Target, the phosphopantetheinyl transferase (holo-ACP synthase) from Halomonas: MTKTATAKTGEQFASMFVTPLRAYGALNLETAEKLVAAQFGVAESLSEATLAQARSWLSVKGVEDFQKALDGQQQTMKSLGERMKSDAETLMSLGQDYVQKSQKLVEGQMKAAGTS

Starting design, a minibinder of 74 residues: HEESEGGRERRKRRLITLLTGAILVHRLAISVSRRIARENPGNPRVRRAARNTIRFNSEMIRILRRILRRVRSA

Computed backbone of the complex, before any changes:
């Protein structure tokens, strides 16, 4: 049962480190999902832009048509590059947030372990 | 926050289709570039543009195949 992942995580860690490991795992999973979603969004845009150019490549008969297809590809890559720059800034922000939250979780775990 | 399982599966199938199609378009660009170079043996600018186009599209295929493998294993 693939959806028994909840059971395997919960049962394997019962009683010893359940609360700190569960909190840390949940944060890591949320951040990873956001990073993966951003990566797939870029791949999707790249693929759609490439498919939009298929007619140009199929229509190449000689040098002039080849130059048109190449120019179109260059324009597409330029536009995609600006989209990727924006997405990269988003990914950078997510990474910084992840590090900050991870540090707070580790500090909380150390404080709880030290005071109990 | 959490995504539905049906939504993830639909996005995965769509992405595989797009990536596969994109790879084929890059292969088409390479094939066209080789033909144009062959048909213009005395034109160094055309042959250079063809070589650069082949190199660029080959690199894009390599990147797309890596992404496709990750998508399929997810």
């Amino acid at each position: 049962m693939t959806k028994t992942a909840t059971a395997k995580t919960g049962e394997q860690f019962a009683s010893m480190f359940v609360t700190p490991l569960r909190a840390y795992g949940a944060l890591n999973l949320e951040t990873a999902e956001k990073l993966v979603a951003a990566q797939f969004g870029v791949a999707e845009s790249l693929s759609e832009a490439t498919l939009a150019q298929a007619r140009s490549w199929l229509s190449v008969k000689g040098v002039e048509d080849f130059q048109k297809a190449l120019d179109g590809q260059q324009q597409t890559m330029k536009s995609l590059g600006e989209r990727m720059k924006s997405d990269a800034e988003t990914l950078m922000s997510l990474g910084q947030d992840y590090v900050q939250k991870s540090q707070k979780l580790v500090e909380g775990q150390m404080k709880a372990a030290g005071t109990s | 926050h959490e995504e539905s399982e049906g939504g993830r599966e639909r996005r995965k199938r769509r992405l595989i289709t797009l990536l596969t199609g994109a790879i084929l378009v890059h292969r088409l660009a390479i094939s066209v570039s080789r033909r144009i170079a062959r048909e213009n043996p005395g034109n160094p600018r055309v042959r250079r543009a063809a070589r650069n186009t082949i190199r660029f599209n080959s690199e894009m295929i390599r990147i797309l195949r890596r992404i496709l493998r990750r998508v399929r294993s997810a």

The site is a mostly helical stretch of the target. Phe40 and Glu44 lie at one end, Ser47, Thr50 and Leu51 in the middle, and Trp57, Phe66 and a loop from Val60 to Gly62 at the other end. The binder's first helix runs along this stretch, while its second helix meets target residues including Leu46, Leu70, Gln73 and Met77. Every structure and binding effect described here is computed, not measured.

Each mutant is made from and compared with the working design, the best so far, which is initially the starting sequence.

## Positions 14 and 36

What happens when binder Arg14 changes to Lys and Ile36 to Met, both in the first helix?

Result: The mutant ranks about level with the working design and is not kept. Lysine preserves the positive charge and the salt bridge to target Glu44. Methionine keeps isoleucine's contacts with target Val60, Gly62 and Phe66 and also reaches Val63, without a net benefit for the pair.

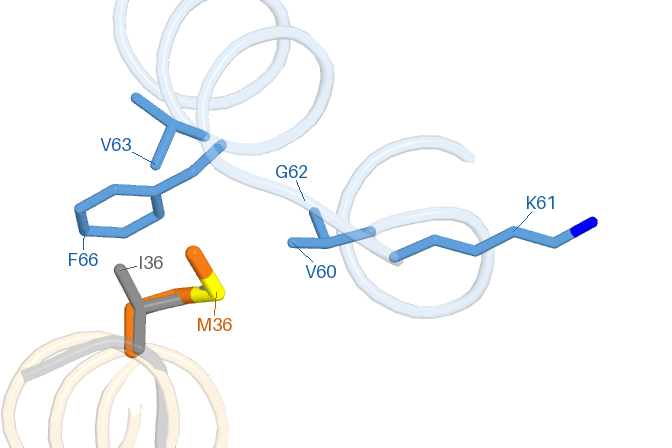
Binder Ile36 to Met, with the old side chain in gray, the new one in orange, and target residues including Val60, Val63 and Phe66 in blue. The close-ups each come from a single predicted structure, whose polar contacts are dashed; only those that persist from model to model count as bonds in the text.

## Position 18

How does the binder respond to Leu18 to Tyr, in its first helix?

Result: It is predicted to bind worse, so leucine stays. Leucine rests against target Ser47, whereas the mutant cannot be placed reliably. The larger aromatic side chain may be hard to fit against the target helix.

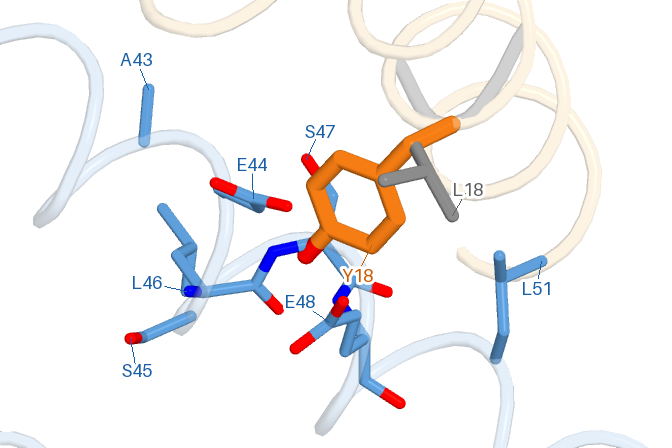
Binder Leu18 to Tyr, overlaid on the earlier pose, near target Glu44, Ser47, Glu48 and Leu51.

## Position 57

What does Asn57 to Leu do in the binder's second helix?

Result: The mutant scores far below the working design and is dropped. Asparagine makes a hydrogen bond to target Gln73, and with leucine no dependable complex emerges. Leucine is similar in size but has no polar group, so losing that bond is a plausible cause.

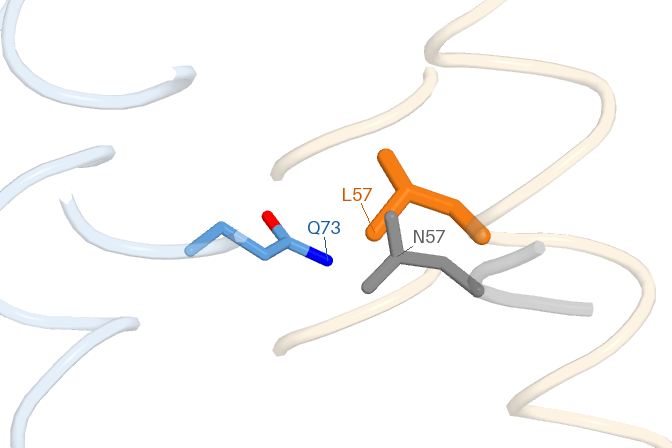
Binder Asn57 to Leu beside target Gln73.

## Positions 29 and 33

What if the binder's first helix takes Ala29 to Tyr together with Ser33 to Ile?

Result: The pair is predicted to weaken binding greatly and is discarded. Alanine sits against target Trp57 and serine against target Phe66; the mutant's placement is uncertain. Larger side chains may crowd these aromatic rings, though neither mutation can be blamed individually.

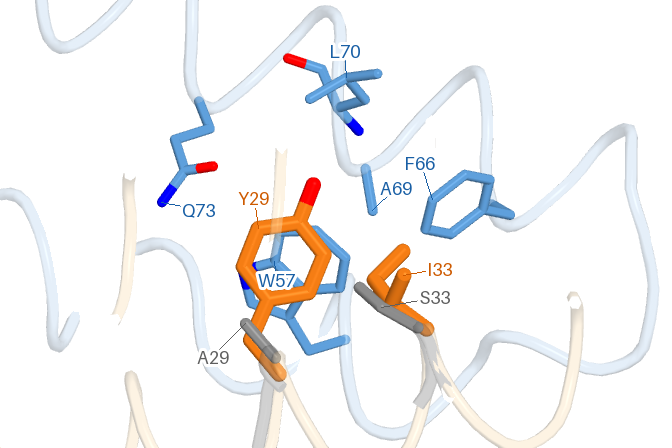
Binder Ala29 to Tyr and Ser33 to Ile, overlaid on the earlier pose, with target Trp57, Phe66 and Leu70.

## Position 15

How does Leu15 to Thr, in the binder's first helix, fare?

Result: It ranks higher and becomes the working design. Leucine lies against target Phe40, and threonine keeps that contact while adding a hydrogen bond to target Glu44. Its methyl and hydroxyl groups seem to suit a spot between a ring and an acid. Binder Lys12 also gains contact with target Phe40, and binder Leu19 with target Ala43.

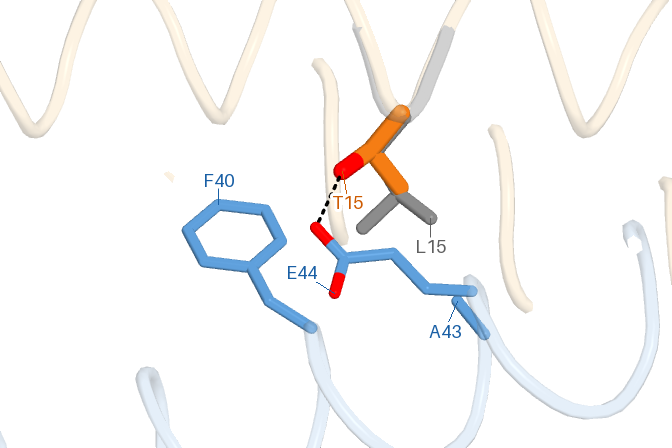
Binder Leu15 to Thr, with the old binder overlaid on the new pose, near target Phe40, Ala43 and Glu44.

## Position 21

What is the effect of Gly21 to Ala, midway along the binder's first helix?

Result: The ranking hardly moves, and glycine stays. The new methyl group turns a glancing contact with target Leu51 into a firmer one. However, binder Val25 loses that same target residue and binder Leu18 loses target Glu48, which may cancel any gain.

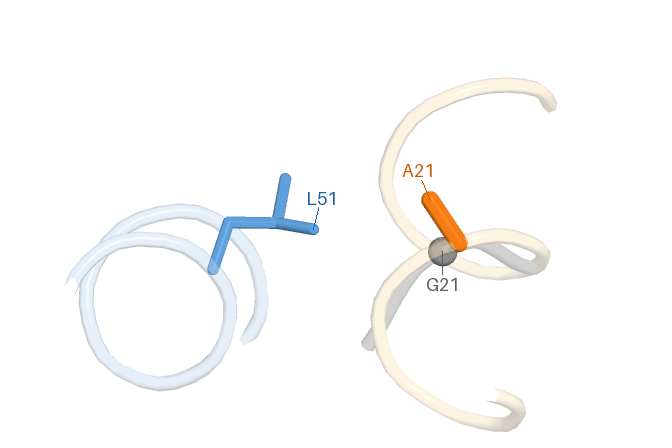
Binder Gly21 to Ala beside target Leu51.

## Positions 22 and 28

What follows from Ala22 to Gln plus Leu28 to Tyr in the binder's first helix?

Result: This mutant ranks far lower and is set aside. Alanine fits against target Ser47 and Thr50, and leucine against target Trp57 and Leu58. Both replacements are larger and more polar, which could spoil the fit, but there is no trustworthy model of the mutant complex to show it.

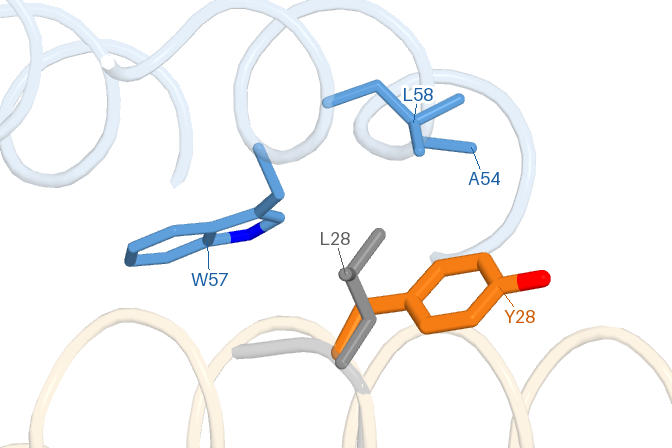
Binder Leu28 to Tyr, overlaid on the earlier pose, with target Ala54, Trp57 and Leu58.

## Position 63

How does Ile63 to Leu, in the binder's second helix, compare?

Result: Predicted binding is essentially unchanged, and isoleucine stays. A faint contact with target Tyr98 gives way to a faint one with target Leu46, suggesting that neither isomer contributes much.

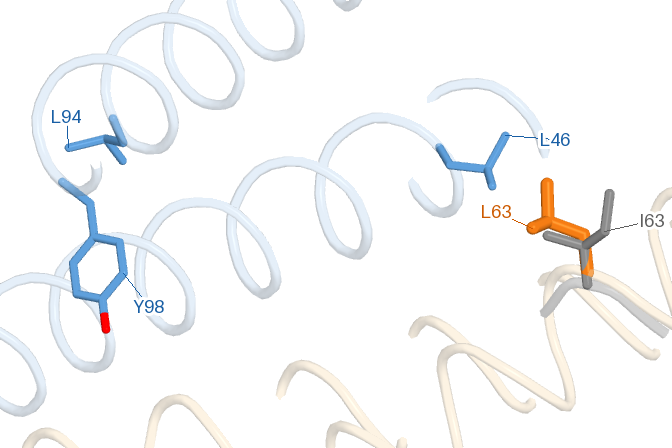
Binder Ile63 to Leu with target Leu46, Leu94 and Tyr98.

## Positions 25 and 45

What happens with Val25 to Ile in the binder's first helix and Arg45 to Phe in its second?

Result: The mutant is predicted to bind far worse and is not kept. Valine nestles among target Thr50, Leu51 and Ala54, while arginine has no lasting contact with the target. The mutant has no reliable placement. Crowding at binder position 25 or the loss of an exposed charge could be responsible.

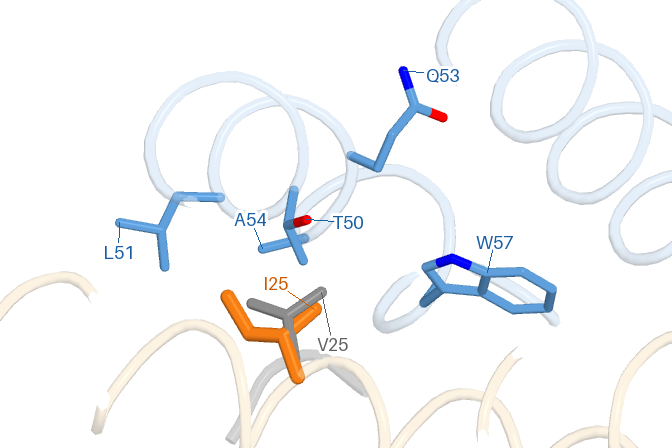
Binder Val25 to Ile among target Thr50, Leu51 and Ala54.

## Positions 53 and 74

What about Thr53 to Ser in the binder's second helix, with Ala74 to Leu at its C-terminus?

Result: The pair scores above the working design, and both mutations are carried forward. Serine only grazes target Phe66 and Leu70, which threonine contacts more fully. Leucine settles against target Val36 and Phe40, which alanine hardly reaches. Binder Leu18 gains target Leu51, while binder Val71 eases away from target Phe40. Better cover of the hydrophobic patch may explain the gain, but the two mutations are not separated here.

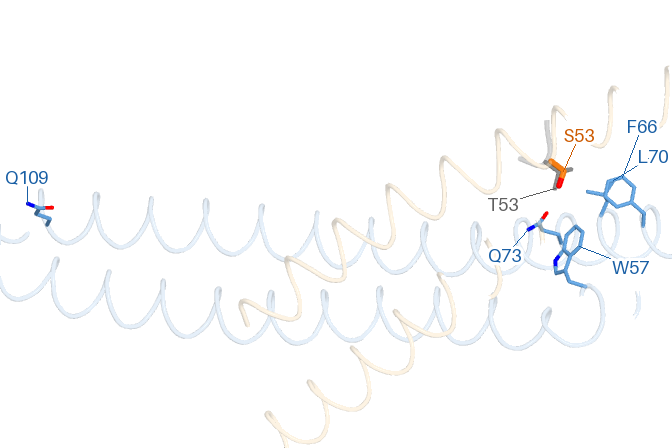
Binder Thr53 to Ser with target Trp57, Phe66 and Leu70.

## Position 74

What does Leu74 to Asp do at the end of the binder?

Result: It is predicted to weaken binding sharply, so leucine stays. Aspartate gives up the contacts with target Val36 and Phe40, and the binder shifts. Binder Arg11 and Arg14 lose their salt bridges to target Glu44 and Glu48, and binder Thr15 leaves target Phe40. A short, charged side chain appears poorly matched to this nonpolar patch.

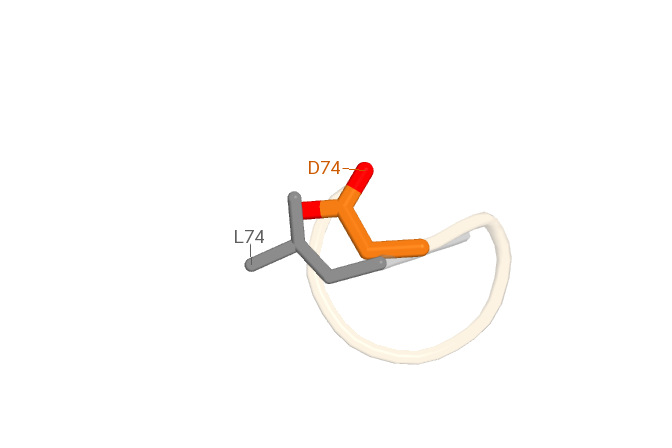
Binder Leu74 to Asp, with the old binder overlaid on the new pose and no target residue near enough to draw.

## Positions 11 and 39

How do Arg11 to Asn and Glu39 to Pro, toward opposite ends of the binder's first helix, fare together?

Result: They rank far lower, and neither is kept. Arginine lies on target Phe40 and pairs with target Glu44, whereas asparagine merely brushes the ring. Proline loses glutamate's slight contact with target Lys61. Hydrogen bonds from binder Thr15 to target Glu44 and from binder Arg35 to the target Lys61 backbone also disappear. The missing salt bridge, proline's tendency to disrupt helices, or both may be at work.

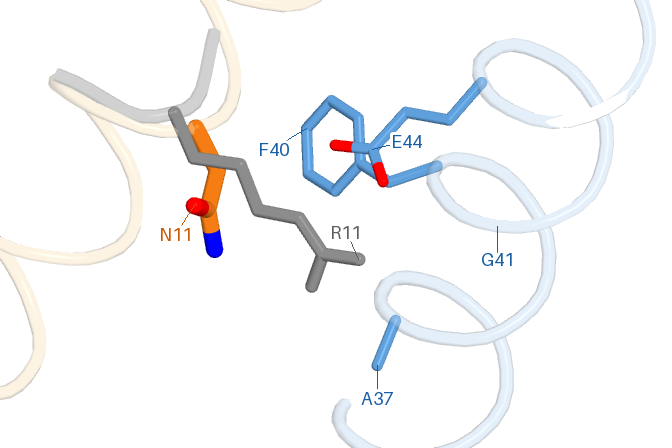
Binder Arg11 to Asn near target Phe40 and Glu44.

## Positions 28 and 32

What if Leu28 to Asn is combined with Val32 to Phe in the binder's first helix?

Result: The mutant scores far below the working design, which stands. Both original residues touch target Trp57, with leucine also meeting target Leu58 and valine target Val60. How the mutant would sit is unclear. Asparagine probably removes useful hydrophobic surface, and phenylalanine may be too bulky.

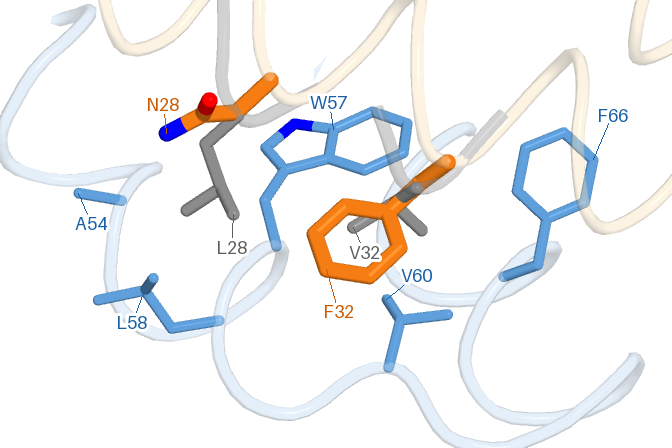
Binder Leu28 to Asn and Val32 to Phe with target Trp57, Leu58 and Val60.

## Position 29

How does the binder respond to Ala29 to Ile in its first helix?

Result: It ranks about the same, and alanine is retained. Either side chain lies against target Trp57, though with isoleucine binder Val25 loses target Leu51. There seems to be room for more than a methyl group, so the earlier drop with binder Tyr29 and Ile33 does not mean that position 29 must be tiny.

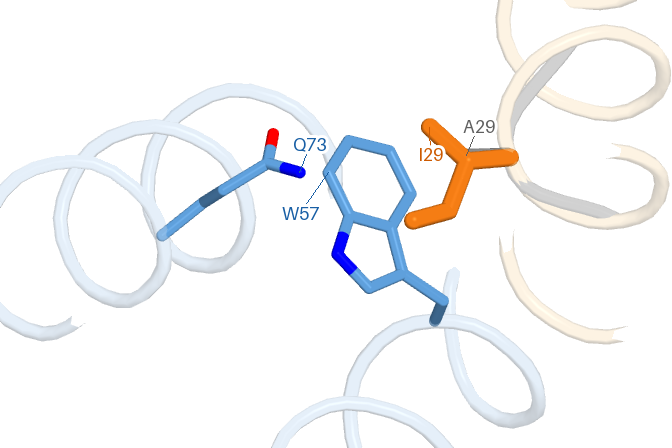
Binder Ala29 to Ile beside target Trp57 and Gln73.

## Positions 36 and 56

What comes of Ile36 to Met in the binder's first helix with Phe56 to Tyr in its second?

Result: The mutant scores on a par with the working design and is not adopted. Methionine again adds target Val63, and tyrosine lies against target Gln73 and Met77 just as phenylalanine does. Binder Arg35 loses its hydrogen bond to the target Lys61 backbone, but the preserved packing may explain why little changes.

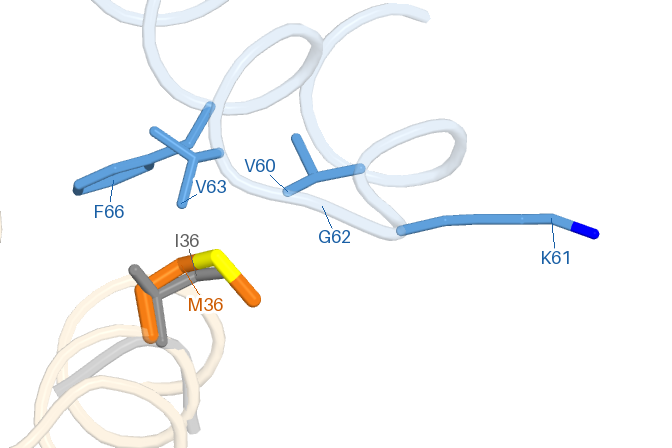
Binder Ile36 to Met with target Val60, Gly62, Val63 and Phe66.

## Positions 36 and 74

What is the effect of Ile36 to Leu in the binder's first helix and Leu74 to Gln at its tip?

Result: The mutant ranks lower and is discarded. The new leucine keeps isoleucine's contacts and adds target Val63, while glutamine holds target Phe40 but loses target Val36. Among other shifts, binder Leu18 leaves target Leu51 and binder Arg14 gains a salt bridge to target Glu44. Given the aspartate result, polarity at the tip is a likely cause, although Ile36 to Leu may contribute.

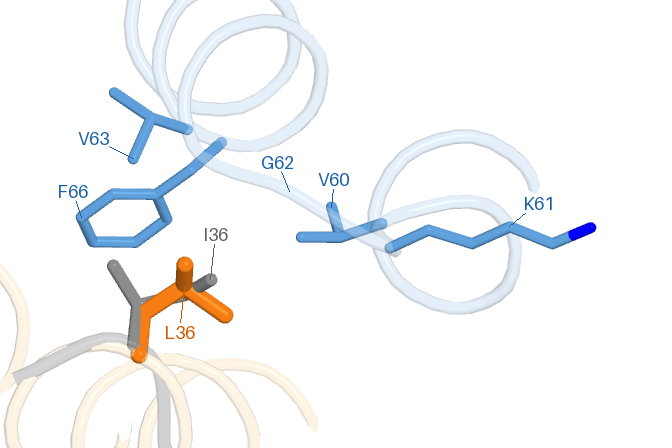
Binder Ile36 to Leu near target Val60, Val63 and Phe66.

## Positions 57 and 71

What happens when the binder's second helix takes Asn57 to His and Val71 to Ala?

Result: Predicted binding stays about the same, and the working design is unchanged. Histidine keeps the hydrogen bond to target Gln73 and adds contact with target Trp57. Alanine, like valine, only skims target Phe40. Set beside Asn57 to Leu, this supports the idea that the hydrogen bond matters.

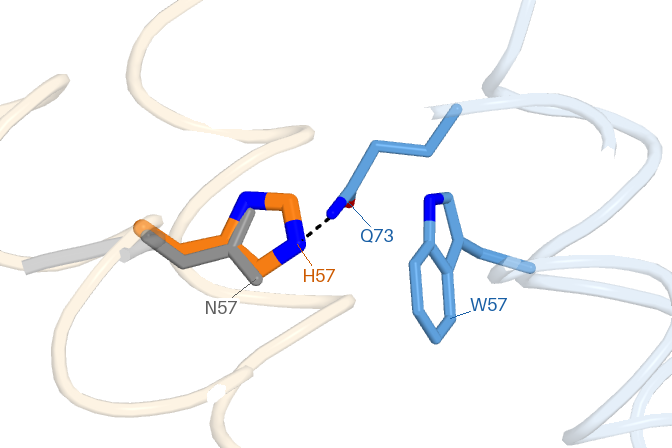
Binder Asn57 to His with target Trp57 and Gln73.

## Positions 26 and 70

How do His26 to Leu in the binder's first helix and Arg70 to Asn in its second compare?

Result: Together they are predicted to strengthen binding, and both enter the working design. Leucine keeps histidine's packing against target Thr50 without its hydrogen bond, and asparagine drops arginine's hydrogen bond to target Gln39. Binder Leu19 now reaches target Ser47, and binder Leu74 target Gln39. Closer packing may outweigh the lost bonds, but neither mutation can take sole credit.

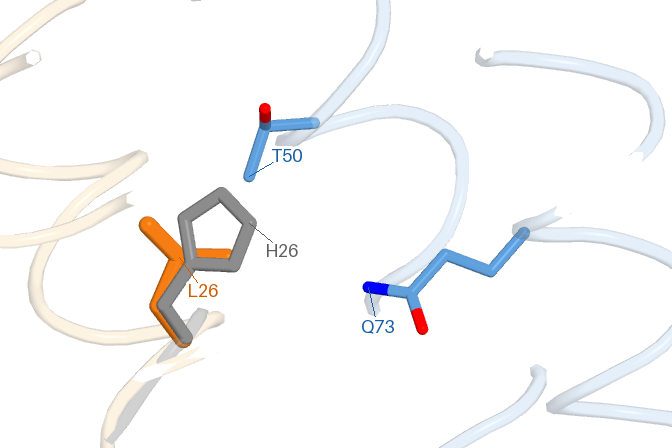
Binder His26 to Leu with target Thr50 and Gln73.

## Positions 35 and 71

What follows from Arg35 to Phe in the binder's first helix and Val71 to Trp in its second?

Result: The mutant ranks far lower and is rejected. Arginine donates hydrogen bonds to the backbone of target Val60 and Lys61, which a phenylalanine side chain cannot do. Tryptophan loses valine's light contact with target Phe40 and Ala43. The binder shifts, and its Arg11 and Arg14 lose their salt bridges to target Glu44 and Glu48. Either mutation could drive the shift.

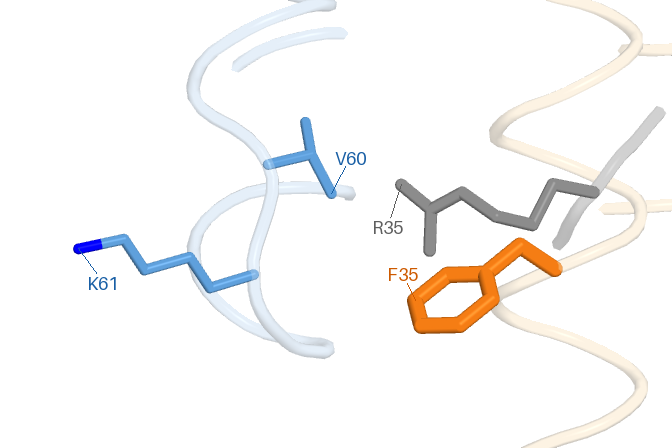
Binder Arg35 to Phe beside target Val60 and Lys61.

## What does this target want from a binder?

The best design overall carries Leu15 to Thr, His26 to Leu, Thr53 to Ser, Arg70 to Asn and Ala74 to Leu. It ranks far higher than the starting design, and its interface is predicted with confidence.

Final sequence: HEESEGGRERRKRRTITLLTGAILVLRLAISVSRRIARENPGNPRVRRAARNSIRFNSEMIRILRRILRNVRSL

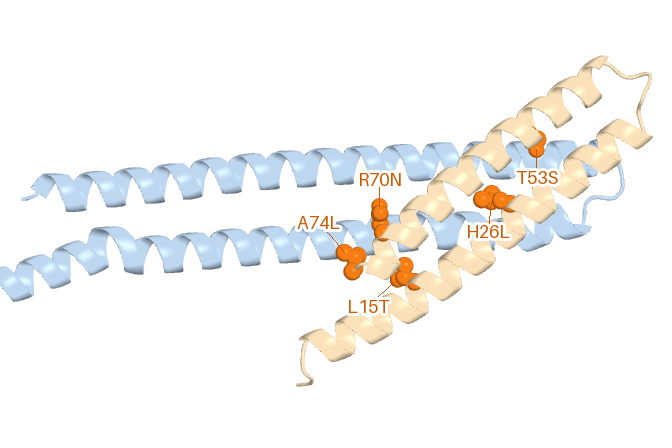
The whole final complex, with the target in pale blue, the binder in pale orange, and side chains that differ from the start as orange spheres.

Around target Phe40, the predictions favor mixed chemistry. Positive side chains at binder positions 11 and 14 pair with target Glu44 and Glu48, threonine at binder position 15 both packs and hydrogen bonds, and a hydrophobic residue at binder position 74 covers target Val36 and Phe40.

From target Ser47 to Phe66, they favor small or medium, mostly aliphatic side chains: binder Leu18, Leu19, Ala22, Val25, Leu26, Leu28, Ala29, Val32, Ser33 and Ile36. Two polar links also appear worth keeping, from binder Arg35 to the target loop backbone and from asparagine or histidine at binder position 57 to target Gln73. Modest substitutions at binder positions 21, 29, 36, 56 and 63 appear tolerated, without evident gain.

The clearest things to avoid, each predicted to weaken binding on its own, are tyrosine at binder position 18, leucine at 57 and aspartate at 74. With less certainty, since the evidence comes from paired mutations, the predictions also disfavor putting bulky aromatics in place of the compact residues along the first helix, or removing the binder's arginines at 11 and 35.